Fitting a minibinder to an NlpE N-terminal domain

This site asks a binder to cover β-strands and loops where hydrophobic side chains, charges and exposed backbone lie close together, and burying a polar group without giving it a partner is costly. The target is an NlpE N-terminal domain-containing protein from Cytophagales, and the binder is a helical protein of 78 residues. Every structure and binding outcome here comes from computation rather than experiment.

Target: MRLTLIGLLLILTVGCRNTSSDQTDSKSSTSQPPETTTLPAADTLCFQQVMNRDTTTLQLVVNGKQATGYVDIKPFEKDRARGSFAGIVEGKHIQADWQRAGEGVTQPYTLDLTLKGDAIIWYEGERIEKEGKWVLKQPNTGYQYVLTKTDCLPNPSR

Starting binder: GEPPPPPRAEQIRQLQRQVTALLNSDDPDDPRQIVQLVRQYMSKNSAGGAPLSEEFREFIAAIMENNPALRRAFEEEQ

At the start, the binder's N-terminal loop lies against target Val50, Arg53 and Phe76. Helix 1 runs from target Val50 toward Ile121, and helix 2 reaches from target Lys116 past Gln144 to Met51. Each variant is built on the incumbent, the best design so far, and its replacements carry forward only if it comes out ahead.

Q16M+Q40F, set against the starting design, is predicted to be far worse. Binder Gln40, in helix 2, lies against target Tyr143 and Gln144 and hydrogen-bonds to the Gln144 backbone, while binder Gln16 has no steady partner. Phenylalanine cannot make that bond, a plausible cause, but the variant has no reliable placement to inspect.

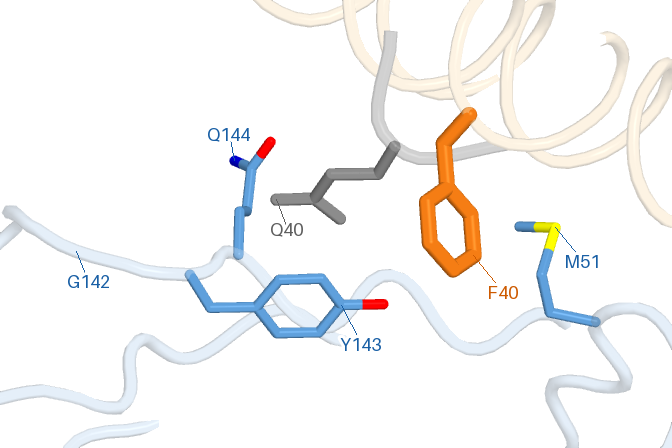
Q40F, with the old side chain gray, the new one orange, and target Met51, Gly142, Tyr143 and Gln144 blue. Here and below, any dashes link polar atoms that lie close in one sampled model; the discussion ignores those that don't recur across predictions.

Versus the incumbent, P5E+Q18A+K44H is predicted to be the stronger binder, and it takes over. Glu5 keeps the loop against target Arg53 and adds a salt bridge. Ala18, in helix 1, gives up hydrogen bonds to target Gln49 and the Val146 backbone. In helix 2, His44 retains target Met51 and Asn52, trades a salt bridge with Asp54 for hydrogen bonds to Asp54 and Tyr143, and removes a positive charge near target Lys78. Binder Gln11 also engages target Val50 and Asn52. Better charge matching may explain the gain, though the credit cannot be divided.

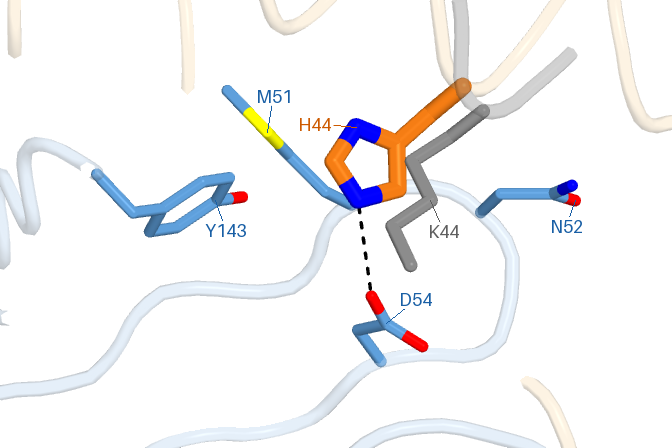
K44H beside target Met51, Asn52, Asp54 and Tyr143.

With D27S+Q33Y+E55F in place, the binder is expected to hold the target far more loosely. Loop residue Ser27 offers target Lys116 a hydrogen bond in place of a salt bridge. In helix 2, Gln33 hydrogen-bonds to target Lys116 and Tyr123 and, through its backbone, to Gln144; tyrosine merely rests against Lys116 and Ile121. Binder position 55 is off the interface, so I suspect the weakened polar network.

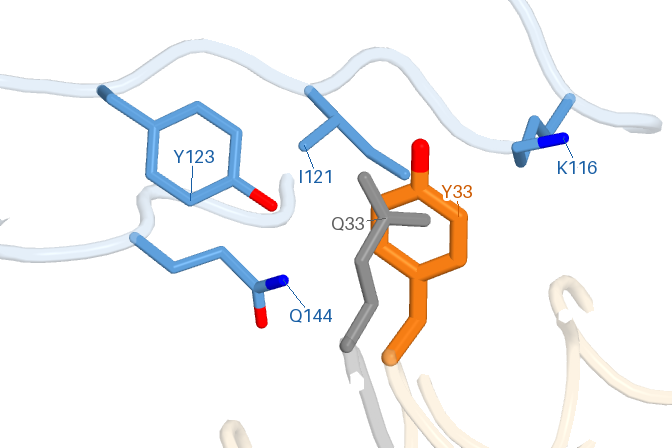
Q33Y among target Lys116, Ile121, Tyr123 and Gln144.

The Q33D+E54N variant is predicted to bind far less strongly. Asp33 forms a salt bridge with target Lys116 and hydrogen-bonds to Tyr123 and Gln144, yet binder Asp27 loses its own bridge to that lysine. Binder position 54 has no steady contact either way. The added acid may simply compete for a charge that is already satisfied.

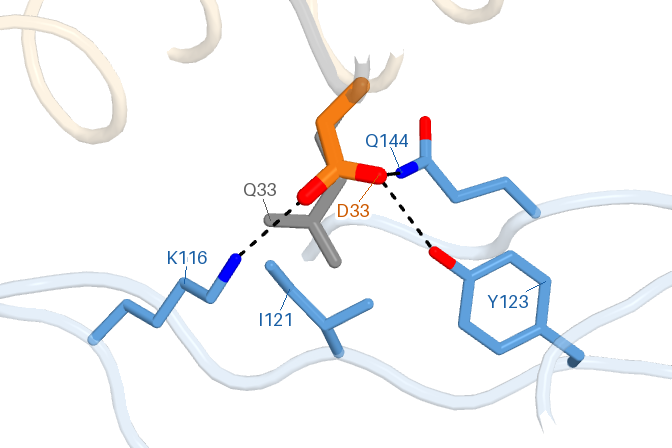
Q33D among target Lys116, Ile121, Tyr123 and Gln144.

Were the binder to take on Q14E+D27P, the modelled result would be a large loss of binding. Gln14, in helix 1, hydrogen-bonds to target Gln48 and the Val50 backbone, whereas glutamate, with no side-chain donor, only grazes them. Pro27 lets go of target Lys116, and binder Asp29 picks up the salt bridge, apparently without making up the difference.

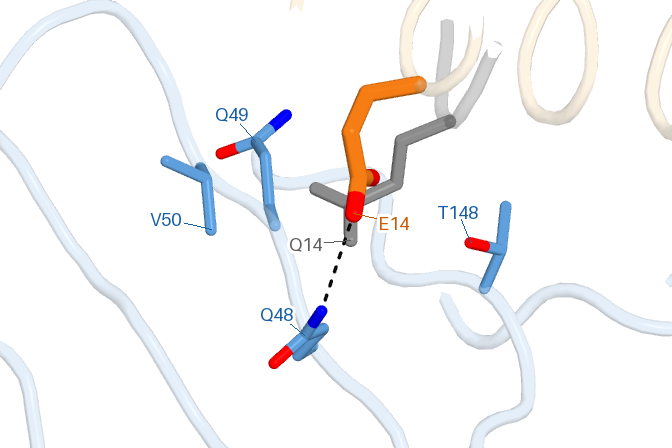
Q14E near target Gln48, Gln49, Val50 and Thr148.

For predicted binding, Q40M+E75D is very harmful. Met40 lies against target Met51 and Tyr143 but forfeits the bond to the Gln144 backbone, while binder position 75, in helix 4, stays out of contact. Hydrophobic packing seems a poor substitute for pairing with that backbone.

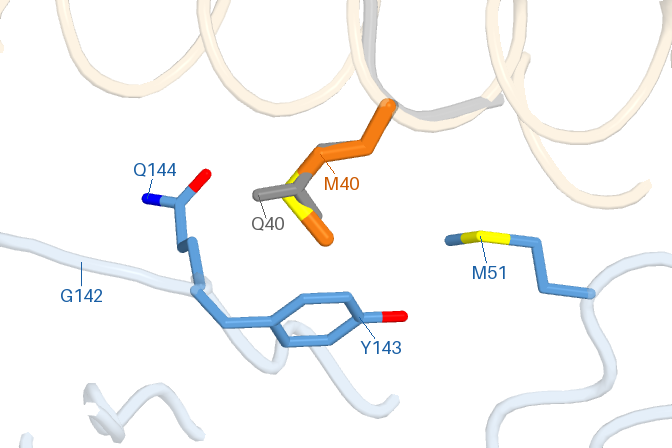
Q40M beside target Met51, Gly142, Tyr143 and Gln144.

E2L+E5K+E58L computes as about equivalent to the incumbent, which stays. Lys5 loses the salt bridge to target Arg53 but still leans on it, and binder positions 2 and 58 have no steady partners in either design. Tolerance of a charge reversal suggests that this bridge contributes little.

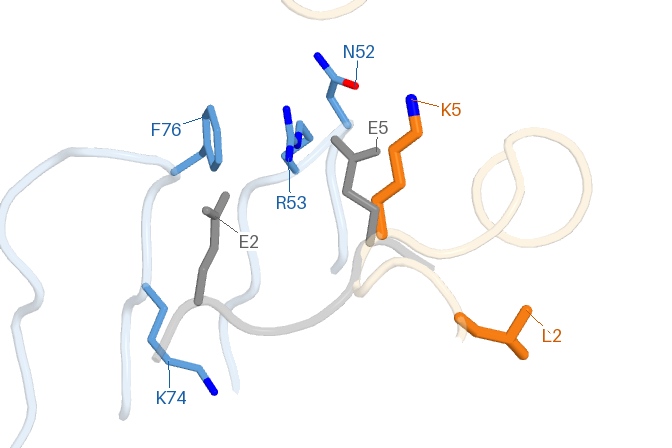
E5K and E2L with target Asn52, Arg53, Lys74 and Phe76.

Versus the incumbent, Q33N+Q36R+H44F is predicted to be much the weaker binder. All three replacements remove hydrogen-bonding residues from helix 2: Gln33 bonds to target Lys116 and Tyr123, Gln36 to the target Gly142 backbone, and His44 to target Asp54 and Tyr143. No dependable complex emerges, so the blame cannot be assigned.

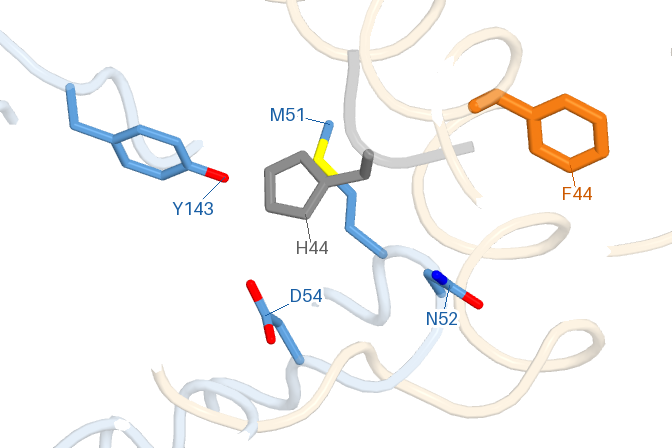
H44F, with the variant laid onto the earlier design's pose, near target Met51, Asn52, Asp54 and Tyr143.

Once Q11K+E65R is introduced, the binder is expected to hold the target more tightly, and this becomes the incumbent. The local contacts do not explain why. Lys11, in helix 1, only brushes target Asn52, where glutamine bonded to the backbone, and Arg65 in helix 3 has no steady partner. Elsewhere, binder Gln14 loses its bond to target Val50, while binder Pro3, Pro6 and Leu22 gain contacts with target Arg53, Asn52 and Val146, respectively. A small resettling may be responsible.

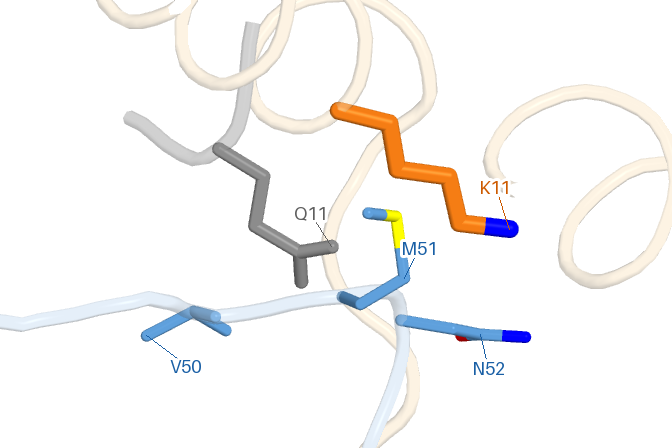
Q11K near target Val50, Met51 and Asn52.

The E2K+S25Q variant is modelled as binding far less strongly. In this incumbent, loop residue Glu2 forms a salt bridge with target Arg53; lysine loses it while staying against target Phe76. Gln25, at the end of helix 1, touches target Lys116 as serine does, but binder Ala21 leaves target Asp118. Either the reversed charge or the added bulk could be at fault.

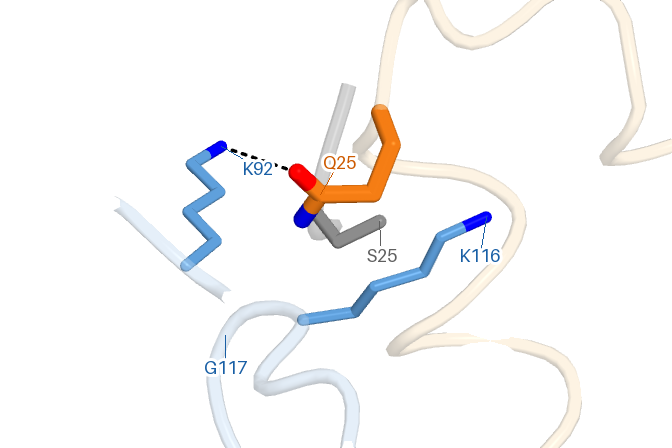
S25Q beside target Lys92, Lys116 and Gly117.

Were the binder to take on R17A+D27R, a large loss of binding would be expected. Position 17, in helix 1, only skims target Thr148 either way. Asp27, however, bridges target Lys92 and Lys116, and arginine keeps neither salt bridge. A cation facing these lysines is the likelier problem, though binder Tyr41 also slips off target Met51.

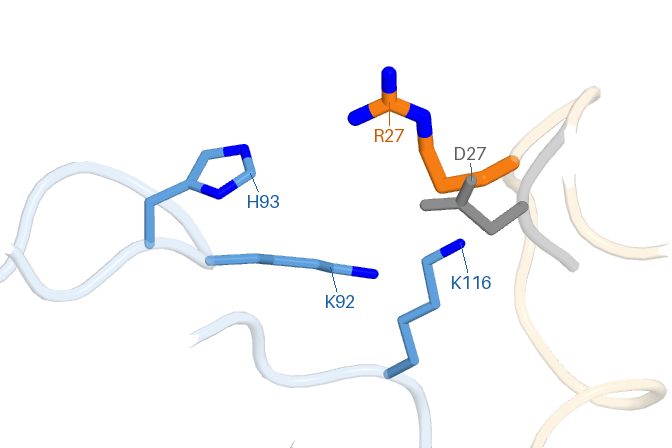
D27R near target Lys92, His93 and Lys116.

For computed binding, E2P+H44Y is harmful. Pro2 keeps target Phe76 but loses the bridge to Arg53. Tyr44 keeps target Met51 but none of histidine's hydrogen bonds to Asn52, Asp54 and Tyr143. The larger ring may fit this polar niche poorly, although both replacements remove interactions.

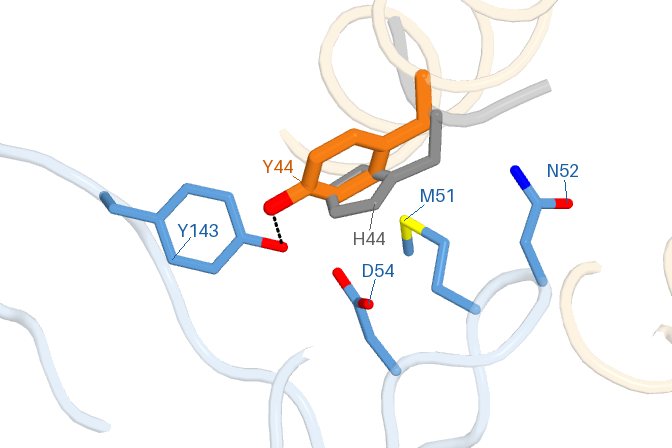
H44Y, with the old binder laid onto the new pose, near target Met51, Asn52, Asp54 and Tyr143.

R17S+Q40F, compared with the incumbent, is predicted to be far worse. The variant cannot be placed with confidence. Binder Arg17 has only a glancing contact with target Thr148 to lose, so suspicion falls again on phenylalanine's inability to bond to the target Gln144 backbone.

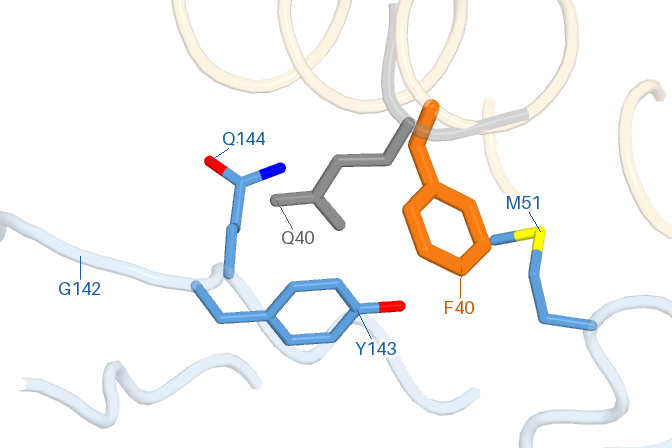
Q40F, with the variant laid onto the earlier design's pose, near target Met51, Gly142, Tyr143 and Gln144.

Versus the incumbent, E5D+K11Y+Q33Y is expected to be much the weaker binder. The shorter Asp5 loses target Arg53, while Tyr11 settles against target Met51 and Asn52, and binder His44 loses its backbone bond to Asn52. Tyr33 again exchanges hydrogen bonds to target Lys116 and Tyr123 for packing, which fits a need for glutamine there without proving it.

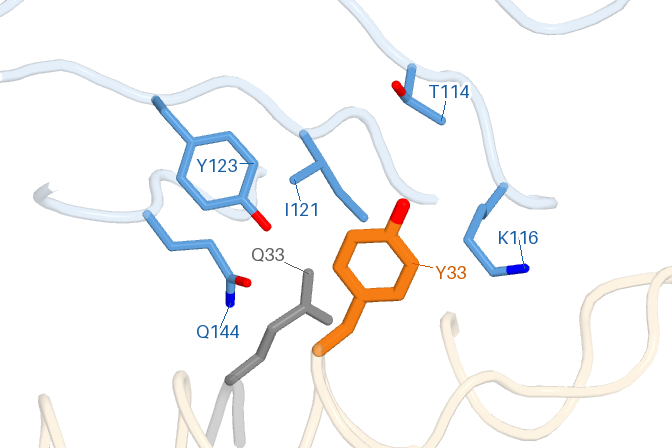
Q33Y among target Thr114, Lys116, Ile121, Tyr123 and Gln144.

With R17K+Q40D in place, the binder is predicted to hold on far more loosely. There is no trustworthy arrangement from which to read new contacts. Lys17 preserves the charge near target Thr148, whereas Asp40 is shorter than glutamine and lacks its donor, so polarity alone is probably insufficient opposite target Gln144.

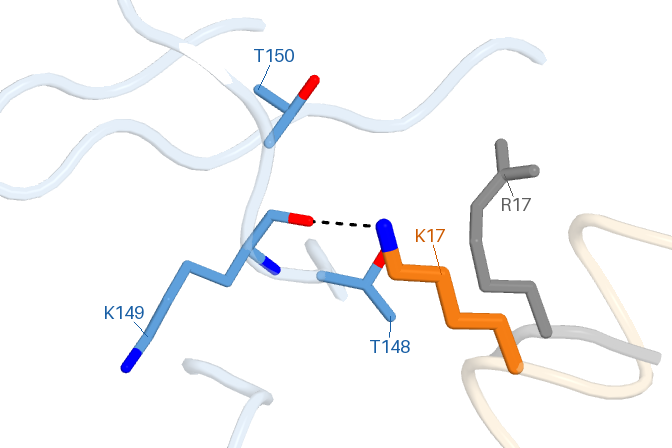
R17K near target Thr148, Lys149 and Thr150.

The Q14S+G48H variant is predicted to bind more strongly and becomes the incumbent. Ser14 restores a hydrogen bond to the target Val50 backbone. His48, at the end of helix 2, lies against target Asn52, Arg53 and Phe76, where glycine has no steady contact. The binder shifts, bringing its Pro6 and Lys11 onto target Val50 and renewing the Glu5 bridge to target Arg53, while its Leu22 leaves target Ile121. The new bond, the added surface and the shift could each contribute.

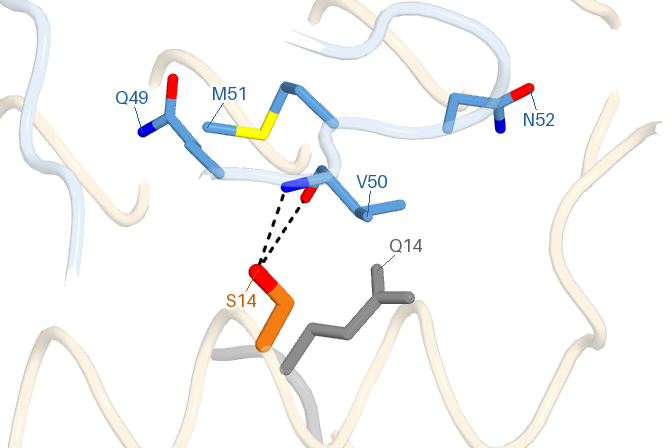
Q14S beside target Gln49, Val50, Met51 and Asn52.

Were the binder to take on R8T+E54D, the computed result would be a loss of binding. Neither original residue has a steady partner, and Thr8, in helix 1, only just reaches target Asn52. Binder Lys11 gains target Met51, but it and Pro6 leave target Val50, and Glu5 no longer rests against target Arg53. The effect appears indirect.

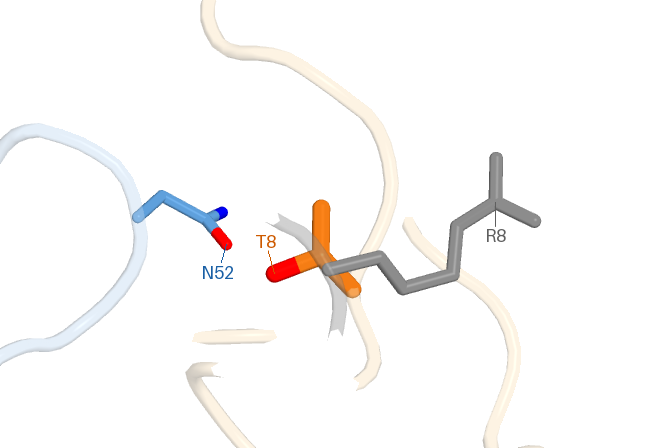
R8T near target Asn52.

The best design overall carries P5E+Q11K+Q14S+Q18A+K44H+G48H+E65R. It is predicted to bind far better than the start, with a confidently modelled interface.

Final binder: GEPPEPPRAEKIRSLQRAVTALLNSDDPDDPRQIVQLVRQYMSHNSAHGAPLSEEFREFIAAIMRNNPALRRAFEEEQ

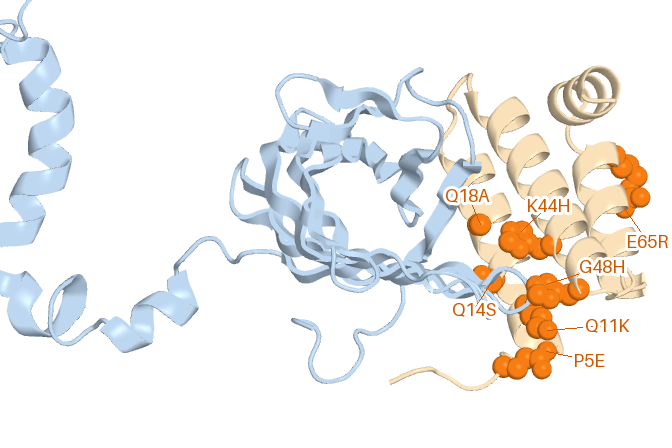
The whole final complex, with the target pale blue, the binder pale orange and side chains that differ from the start as orange spheres.

The predictions favor a helix 2 that hydrogen-bonds along target residues 142 to 144, using glutamines at binder positions 33, 36 and 40. The case is strongest at 33 and 40, where every variant with a replacement fares far worse, although none changes either residue alone. Histidine appears to suit binder position 44, between target Met51, Asp54 and Tyr143, and position 48, against target Asn52, Arg53 and Phe76. At the other end, the predictions favor an acid at binder position 27, facing target Lys92 and Lys116.

On helix 1, the favored design uses small side chains, with Ser14 at the target Val50 backbone, Ala18 on target Val146 and Ser25 by target Lys116. Binder Leu22 and Leu37 cover target Val146, and binder Tyr41 covers target Met51. The charge at binder position 5 seems negotiable. The predictions argue against trading the hydrogen bonds of helix 2 for hydrophobic bulk, turning interface glutamines into acids, or pointing positive charge at the target's lysines.